# Mutating a minibinder against F-type ATPase subunit delta

The target was subunit delta of the F-type ATPase, or possibly one domain of it.

Target sequence: MKISKSAQTAARRIFRLCSPEGHLDEQRMRSVIAKIVADKPRDYRGILAGLSRLVRREEDGKRVVVESARFLDPATEQRVRDSLTNQYGQGLNFEFRTNPDLMGGMKIRVGDDVIDGSVAARIKRLETAFQ

Starting binder, 94 residues: GSDRLGRIMLRLILFFLRAGAVDAAKELIEIMEELELDISDEEIDALERAIEEAEREVEEKGKNLPKERREEVDKQLKELREIREIVRKRRKRS

Predicted structure:
């Protein structure tokens, strides 16, 4: 869908208003979407398309994929969650996978950042950085 | 997976269906399809159940209304059937 410049501008403003501390407030977004659909401002479908792209981009930047050669026990999983949340902030979306092709340790992606944790020292460094 | 805006819109769609705001729910579903927002199989199941419940409530409401006000009930039933068809087609796309 092609989005006009005015709709993109409105979507950015709305997204900012719905993200008061840098994190999307879903209740605000629902209220705004309801109002947009009720009032039908000019090119409101373009505005919603713009919001879709902005929300997707934010979610992609907060996506965390943790791969390990073997299952993580729950305590280790929680320490990884806490360490990454300390470094990258609230609102991360974690996905834990096993990848038997890894030699050992972990491979972590946070948005576009890749942390090769196949060596235990990389994880220890993250934990130390958050003390 | 499930798109975050899709989950946000789904919660709003469910709220409108339960509140009897069928035209608003339909419009949001059409926008969700137009934007190609993914929702999970469990979310599709929840939506189907809400549509069925809304149909039953609109039908029961219509039985108790005078003839003068049945036009809105018929419109809502038509819209709910259209919504159900959209959701059914999405279930078969995978």
């Amino acid at each position: 869908m092609k989005i006009s410049k005015s709709a993109q501008t409105a979507a950015r403003r709305i997204f900012r208003l719905c993200s008061p501390e840098g994190h999307l407030d879903e209740q605000r977004m629902r209220s705004v979407i309801a109002k947009i659909v009720a009032d039908k401002p000019r090119d409101y479908r373009g505005i919603l398309a713009g919001l879709s792209r902005l929300v997707r981009r934010e979610e992609d930047g907060k996506r965390v994929v943790v791969e390990s050669a073997r299952f993580l026990d729950p305590a280790t999983e929680q320490r990884v969650r806490d360490s990454l949340t300390n470094q990258y902030g609230q609102g991360l979306n974690f996905e834990f996978r096993t990848n038997p092709d890894l030699m050992g340790g972990m491979k972590i992606r946070v948005g576009d950042d890749v942390i090769d944790g196949s060596v235990a020292a990389r994880i220890k460094r993250l934990e130390t950085a958050f003390q | 997976g499930s798109d975050r805006l899709g989950r946000i819109m789904l919660r709003l769609i469910l709220f409108f269906l339960r509140a009897g705001a069928v035209d608003a729910a339909k419009e949001l579903i059409e926008i969700m399809e137009e934007l190609e927002l993914d929702i999970s199989d469990e979310e599709i199941d929840a939506l189907e159940r809400a549509i069925e419940e809304a149909e039953r409530e609109v039908e029961e409401k219509g039985k108790n209304l005078p003839k003068e006000r049945r036009e809105e009930v018929d419109k809502q039933l038509k819209e709910l059937r259209e919504i159900r068809e959209i959701v059914r087609k999405r279930r078969k796309r995978s």

The site was mostly helical. It combined hydrophobic target residues, including M29, I33, V37, L48, L51 and V55, with charged ones, including E26, R30, K40, R45, R56 and E59. The binder faced it chiefly with its first two helices.

All structures and outcomes here were computed, and none was measured. Each design was made from the current lead, the best design up to that point, and compared with it.

## L28A

L28A, in binder helix 2, came out behind in the prediction, and the starting design remained the current lead. The leucine had only grazed target I33 and V37, yet with alanine the complex could not be modelled with confidence. The larger side chain may have supported the binder's own helix packing, although an uncertain structure could not establish this.

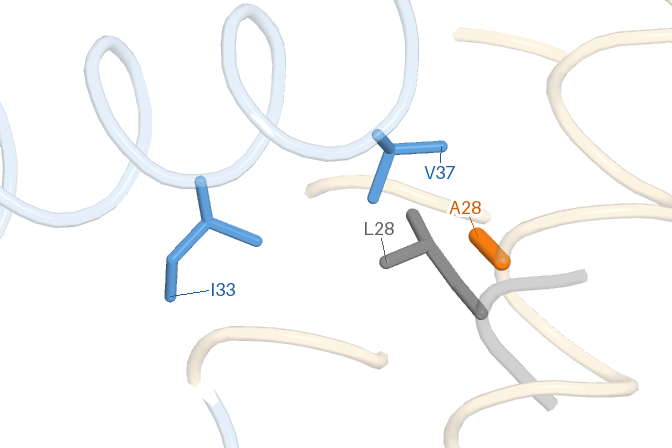
Binder mutation L28A near target I33 and V37, with the old side chain gray, the new one orange and target residues blue. Each close-up shows one of several predicted models, with close polar atoms joined by dashes; only those that persist from model to model count as bonds in the text.

## A24P

The prediction put A24P ahead, and it became the current lead. Neither alanine nor proline at this helix 2 position made a consistent contact with the target, so the contacts did not explain the gain. Proline restricts the backbone and may have acted through the binder's shape.

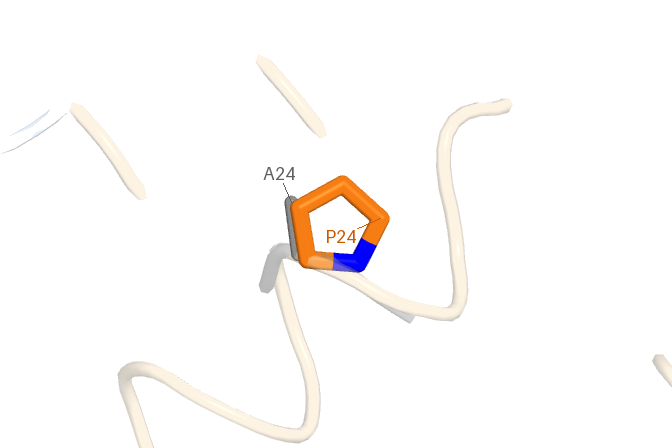
Binder mutation A24P, with no target residue close enough to be drawn.

## L5M

L5M came out far ahead in the prediction and was carried forward with P24. In helix 1, leucine had rested against target S52 and V55. Methionine kept both contacts and also reached target I33 and L51. Its longer, unbranched side chain probably fitted further into this hydrophobic patch, outweighing the loss of a hydrogen bond from binder R4 to the backbone of target L24.

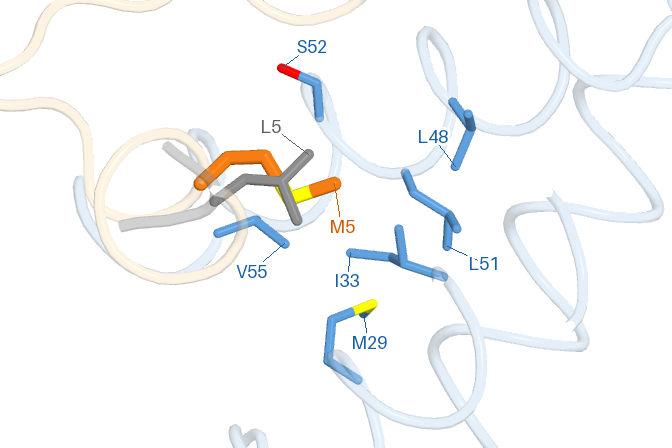
Binder mutation L5M among target M29, I33, L48, L51, S52 and V55.

## E27D

E27D finished about level in the prediction and was not kept. The helix 2 glutamate had touched target V37 and Y44, with a hydrogen bond to Y44 and a salt bridge to K40. The shorter aspartate retained V37 and the salt bridge but lost Y44, suggesting that the tyrosine contact contributed little.

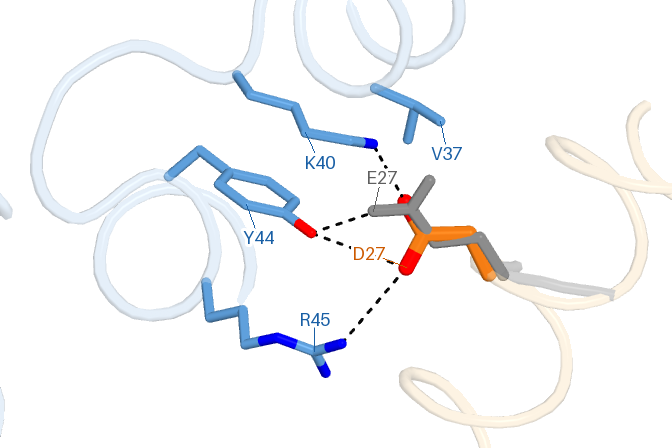
Binder mutation E27D near target V37, K40, Y44 and R45.

## I8Q

With I8Q, the design fell far behind the current lead in the prediction. Isoleucine in helix 1 had packed against target E26 and M29. Glutamine kept these contacts, added target R30, and formed hydrogen bonds to E26 and R30. Elsewhere, binder M5 gained target M29 and L48, while binder R4 regained its hydrogen bond to L24 but lost V55.

The added contacts did not amount to a better predicted interface. Burying a polar amide means stripping away its water, a cost the new hydrogen bonds may not have repaid.

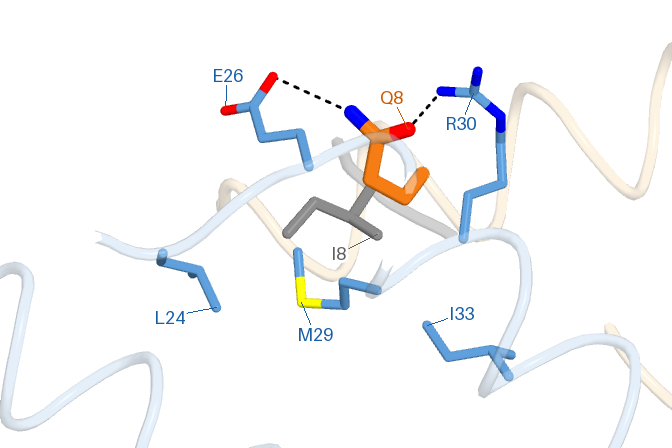
Binder mutation I8Q near target L24, E26, M29, R30 and I33.

## M9L

M9L made little difference to the prediction, and methionine stayed. At this helix 1 position, methionine had only brushed target I33, whereas leucine packed against it. Both are hydrophobic and similar in size, and the closer contact apparently offered no real advantage.

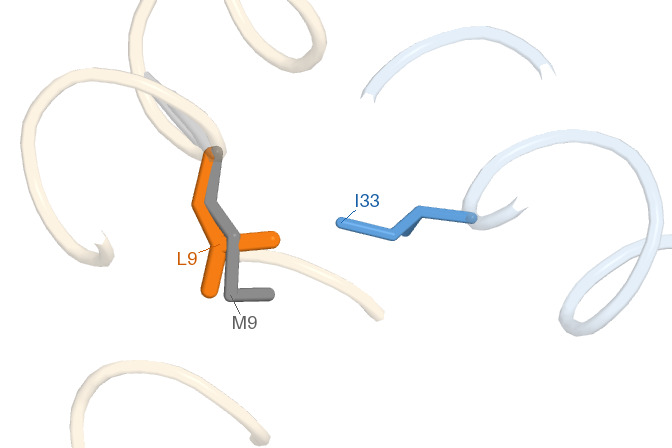
Binder mutation M9L beside target I33.

## E34D

The prediction was essentially unchanged by E34D, which was not adopted. Glutamate and aspartate at this helix 2 position each formed a salt bridge with target R45. A long, flexible arginine can plausibly meet either acid.

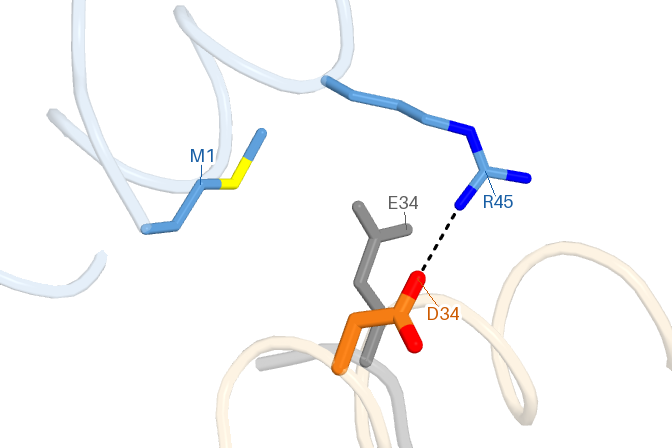
Binder mutation E34D near target M1 and R45.

## F15E and F16M

Together, F15E and F16M came out ahead in the prediction, joining M5 and P24 in the current lead. Both lay in helix 1. Binder F15 had made no consistent target contact, and the glutamate lightly touched target R30. At position 16, phenylalanine and methionine each just grazed target A34.

Placing an acid near R30 may have helped, as might removing bulky aromatic rings from the edge of the interface. The faint contacts explained little, and neither mutation could be credited alone.

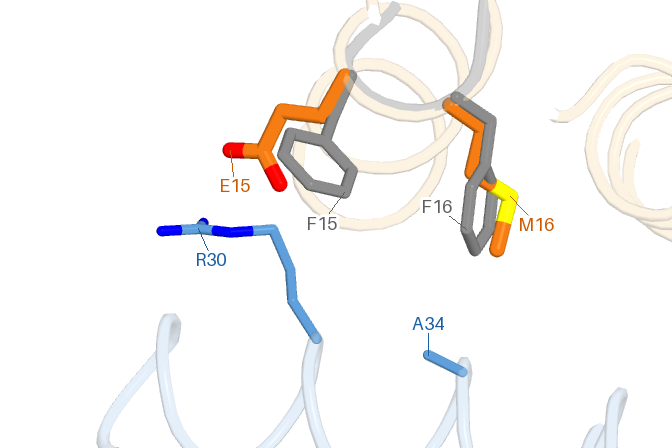
Binder mutations F15E and F16M near target R30 and A34.

## L12V

L12V kept pace with the current lead in the prediction but did not replace it. Valine in helix 1 touched the same target residues as leucine: R30, I33 and A34. Nearby, binder I8 gained R30, M16 gained V37, and L28 shifted from V37 to I33. The interface seemed able to settle around a smaller side chain.

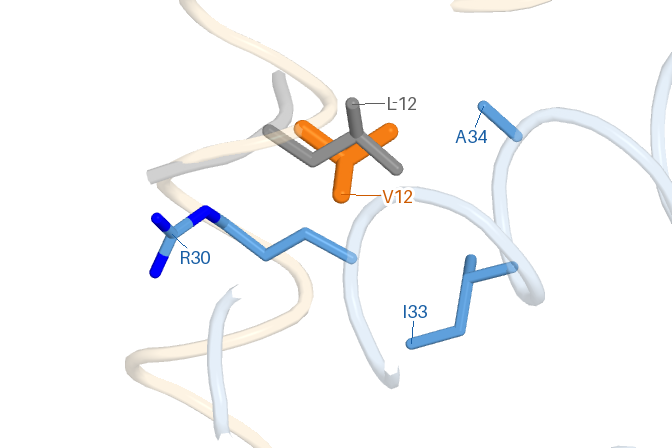
Binder mutation L12V against target R30, I33 and A34.

## I8Y

I8Y came out far behind in the prediction and was discarded. Tyrosine extended isoleucine's contacts with target E26 and M29 to L24, R30 and I33. Binder E15 gained a salt bridge to R30, but binder R4 lost its packing and salt bridge with E26. The large ring may have crowded its neighbors. Taken with I8Q, this suggested that position 8 suited a compact, nonpolar side chain.

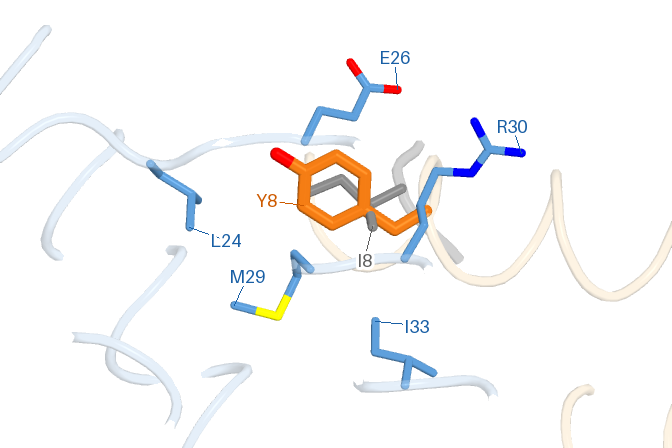
Binder mutation I8Y near target L24, E26, M29, R30 and I33.

## M9L on the lead carrying E15 and M16

On this background, M9L again ran level in the prediction and was not kept. As before, leucine turned methionine's glancing contact with target I33 into firmer packing, with no evident benefit.

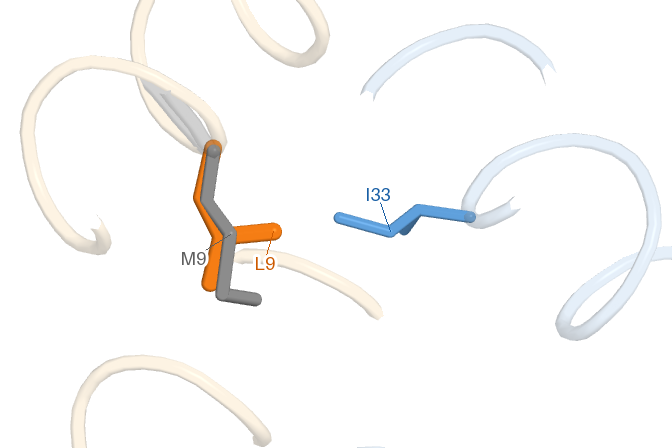
Binder mutation M9L next to target I33.

## E27Q

E27Q came out neither ahead nor behind in the prediction, so glutamate stayed. The neutral glutamine kept target V37, replaced the salt bridge to K40 with a hydrogen bond, and lost Y44. A negative charge therefore seemed unnecessary here.

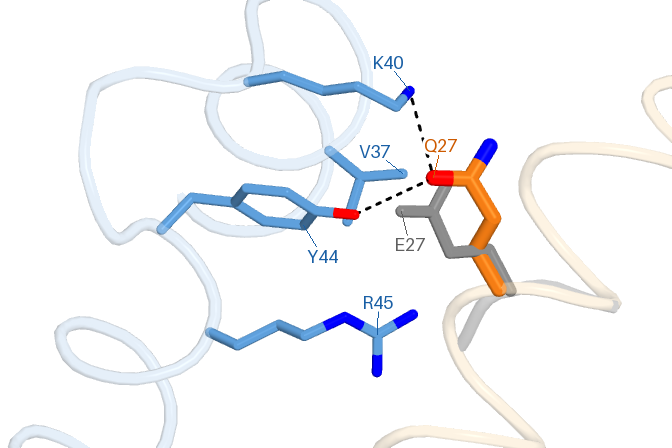
Binder mutation E27Q near target V37, K40, Y44 and R45.

## L12W and E34Y

The pair L12W and E34Y trailed the current lead in the prediction. Tryptophan touched target R30, I33 and A34, as leucine had. Tyrosine gave up the salt bridge to target R45 and instead packed against R45 and M1.

Elsewhere, binder M5 lost target V55, and binder R11 left R30 for a salt bridge with E26. Binder I8 gained contact with R30, and E15 formed a salt bridge to it. Either the tryptophan's bulk or the missing acid at position 34 could have caused the setback, and the paired mutations did not distinguish them.

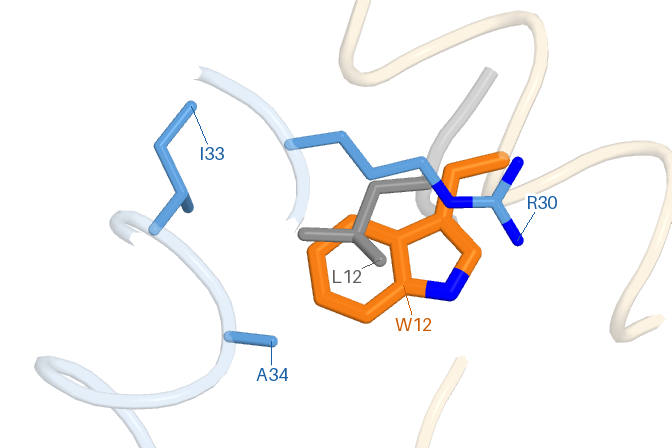
Binder mutation L12W against target R30, I33 and A34.

## L12G and E27T

Combining L12G with E27T left the prediction about where it was, and neither was retained. Glycine lost leucine's packing on target I33 and A34 and scarcely reached R30. Threonine touched target V37, K40 and Y44 without glutamate's salt bridge or hydrogen bond. Binder I8 and E15 both gained packing on R30, with E15 also forming a salt bridge, which may have compensated.

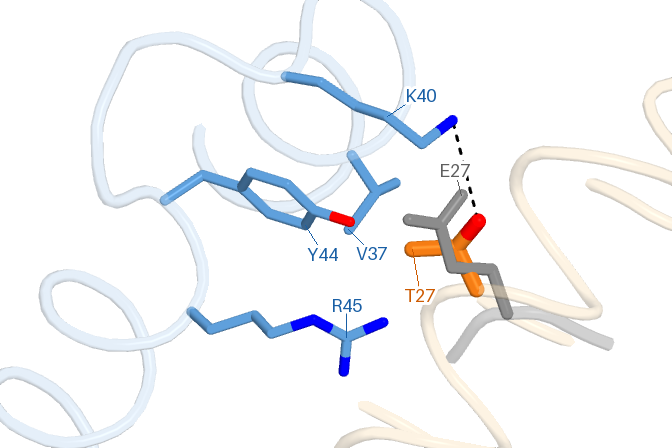
Binder mutation E27T near target V37, K40, Y44 and R45.

## R4L

R4L drew level in the prediction and was not carried forward. The helix 1 arginine had touched target L24, E26, V55 and E59, forming salt bridges with both glutamates. Leucine kept only V55 and E59, with a backbone hydrogen bond to the latter, and binder D3 now lay near the like charge of E59. Binder R7, however, formed a salt bridge with E26, perhaps taking over part of R4's role, and binder I8 gained R30.

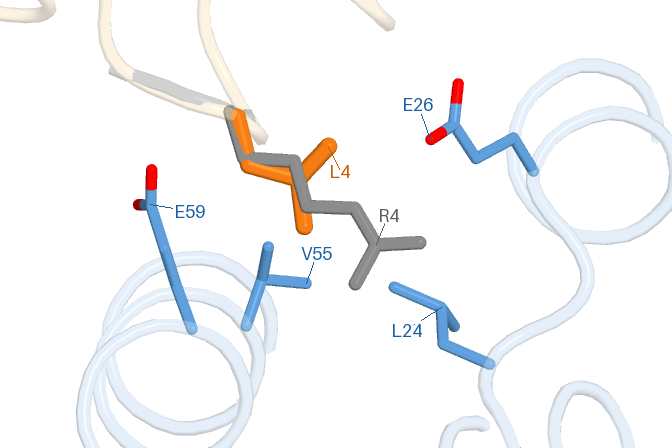
Binder mutation R4L near target L24, E26, V55 and E59.

## L12A

The prediction barely separated L12A from the current lead, which stayed in place. Alanine kept target R30 but lost I33 and A34. Binder I8 and E15 gained R30 and R7 paired with target E26, while binder R11 lost its packing on R30 and L28 lost V37. As with valine and glycine, leucine's bulk appeared dispensable.

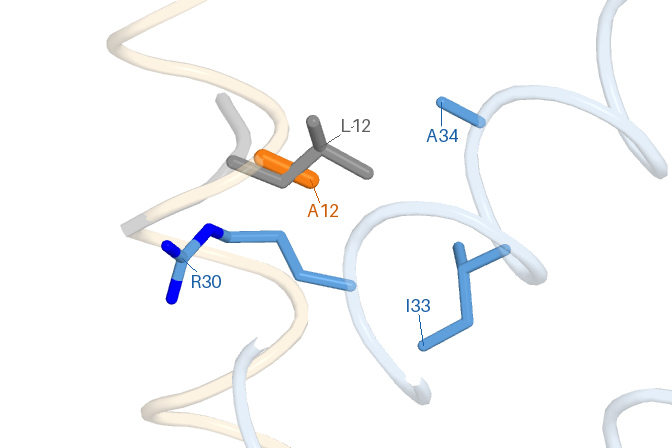
Binder mutation L12A near target R30, I33 and A34.

## What the target wants from a binder

The best design carried L5M, F15E, F16M and A24P. It came out far ahead of the starting design in the prediction, with a confidently modelled interface.

Final sequence: GSDRMGRIMLRLILEMLRAGAVDPAKELIEIMEELELDISDEEIDALERAIEEAEREVEEKGKNLPKERREEVDKQLKELREIREIVRKRRKRS

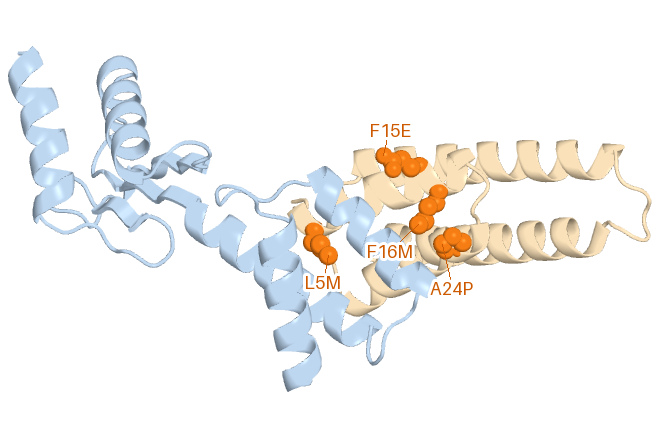
The whole final complex, with the target pale blue, the binder pale orange and side chains that differ from the start as orange spheres.

The predictions favored a hydrophobic center on binder helix 1: methionine at position 5, reaching target I33, L51, S52 and V55, and isoleucine at position 8, against target E26 and M29. They also favored leucine over alanine at binder position 28, beside target V37. Away from the main contacts, they preferred proline at position 24 and the pair E15 and M16. Binder I31 and L35 packed around target R45, L48 and A49, and binder D3 paired with target R56, but these were never varied.

Other binder positions were more permissive. Position 9 accepted methionine or leucine, position 12 tolerated smaller residues, and position 34 took either acid opposite target R45. The salt bridges from positions 4 and 27 could each be given up with little predicted change.

The predictions argued against a polar amide or large aromatic ring at position 8, alanine at position 28, and the combination of W12 and Y34. For this target, they favored side chains that fitted the hydrophobic patch over those that simply made more contacts.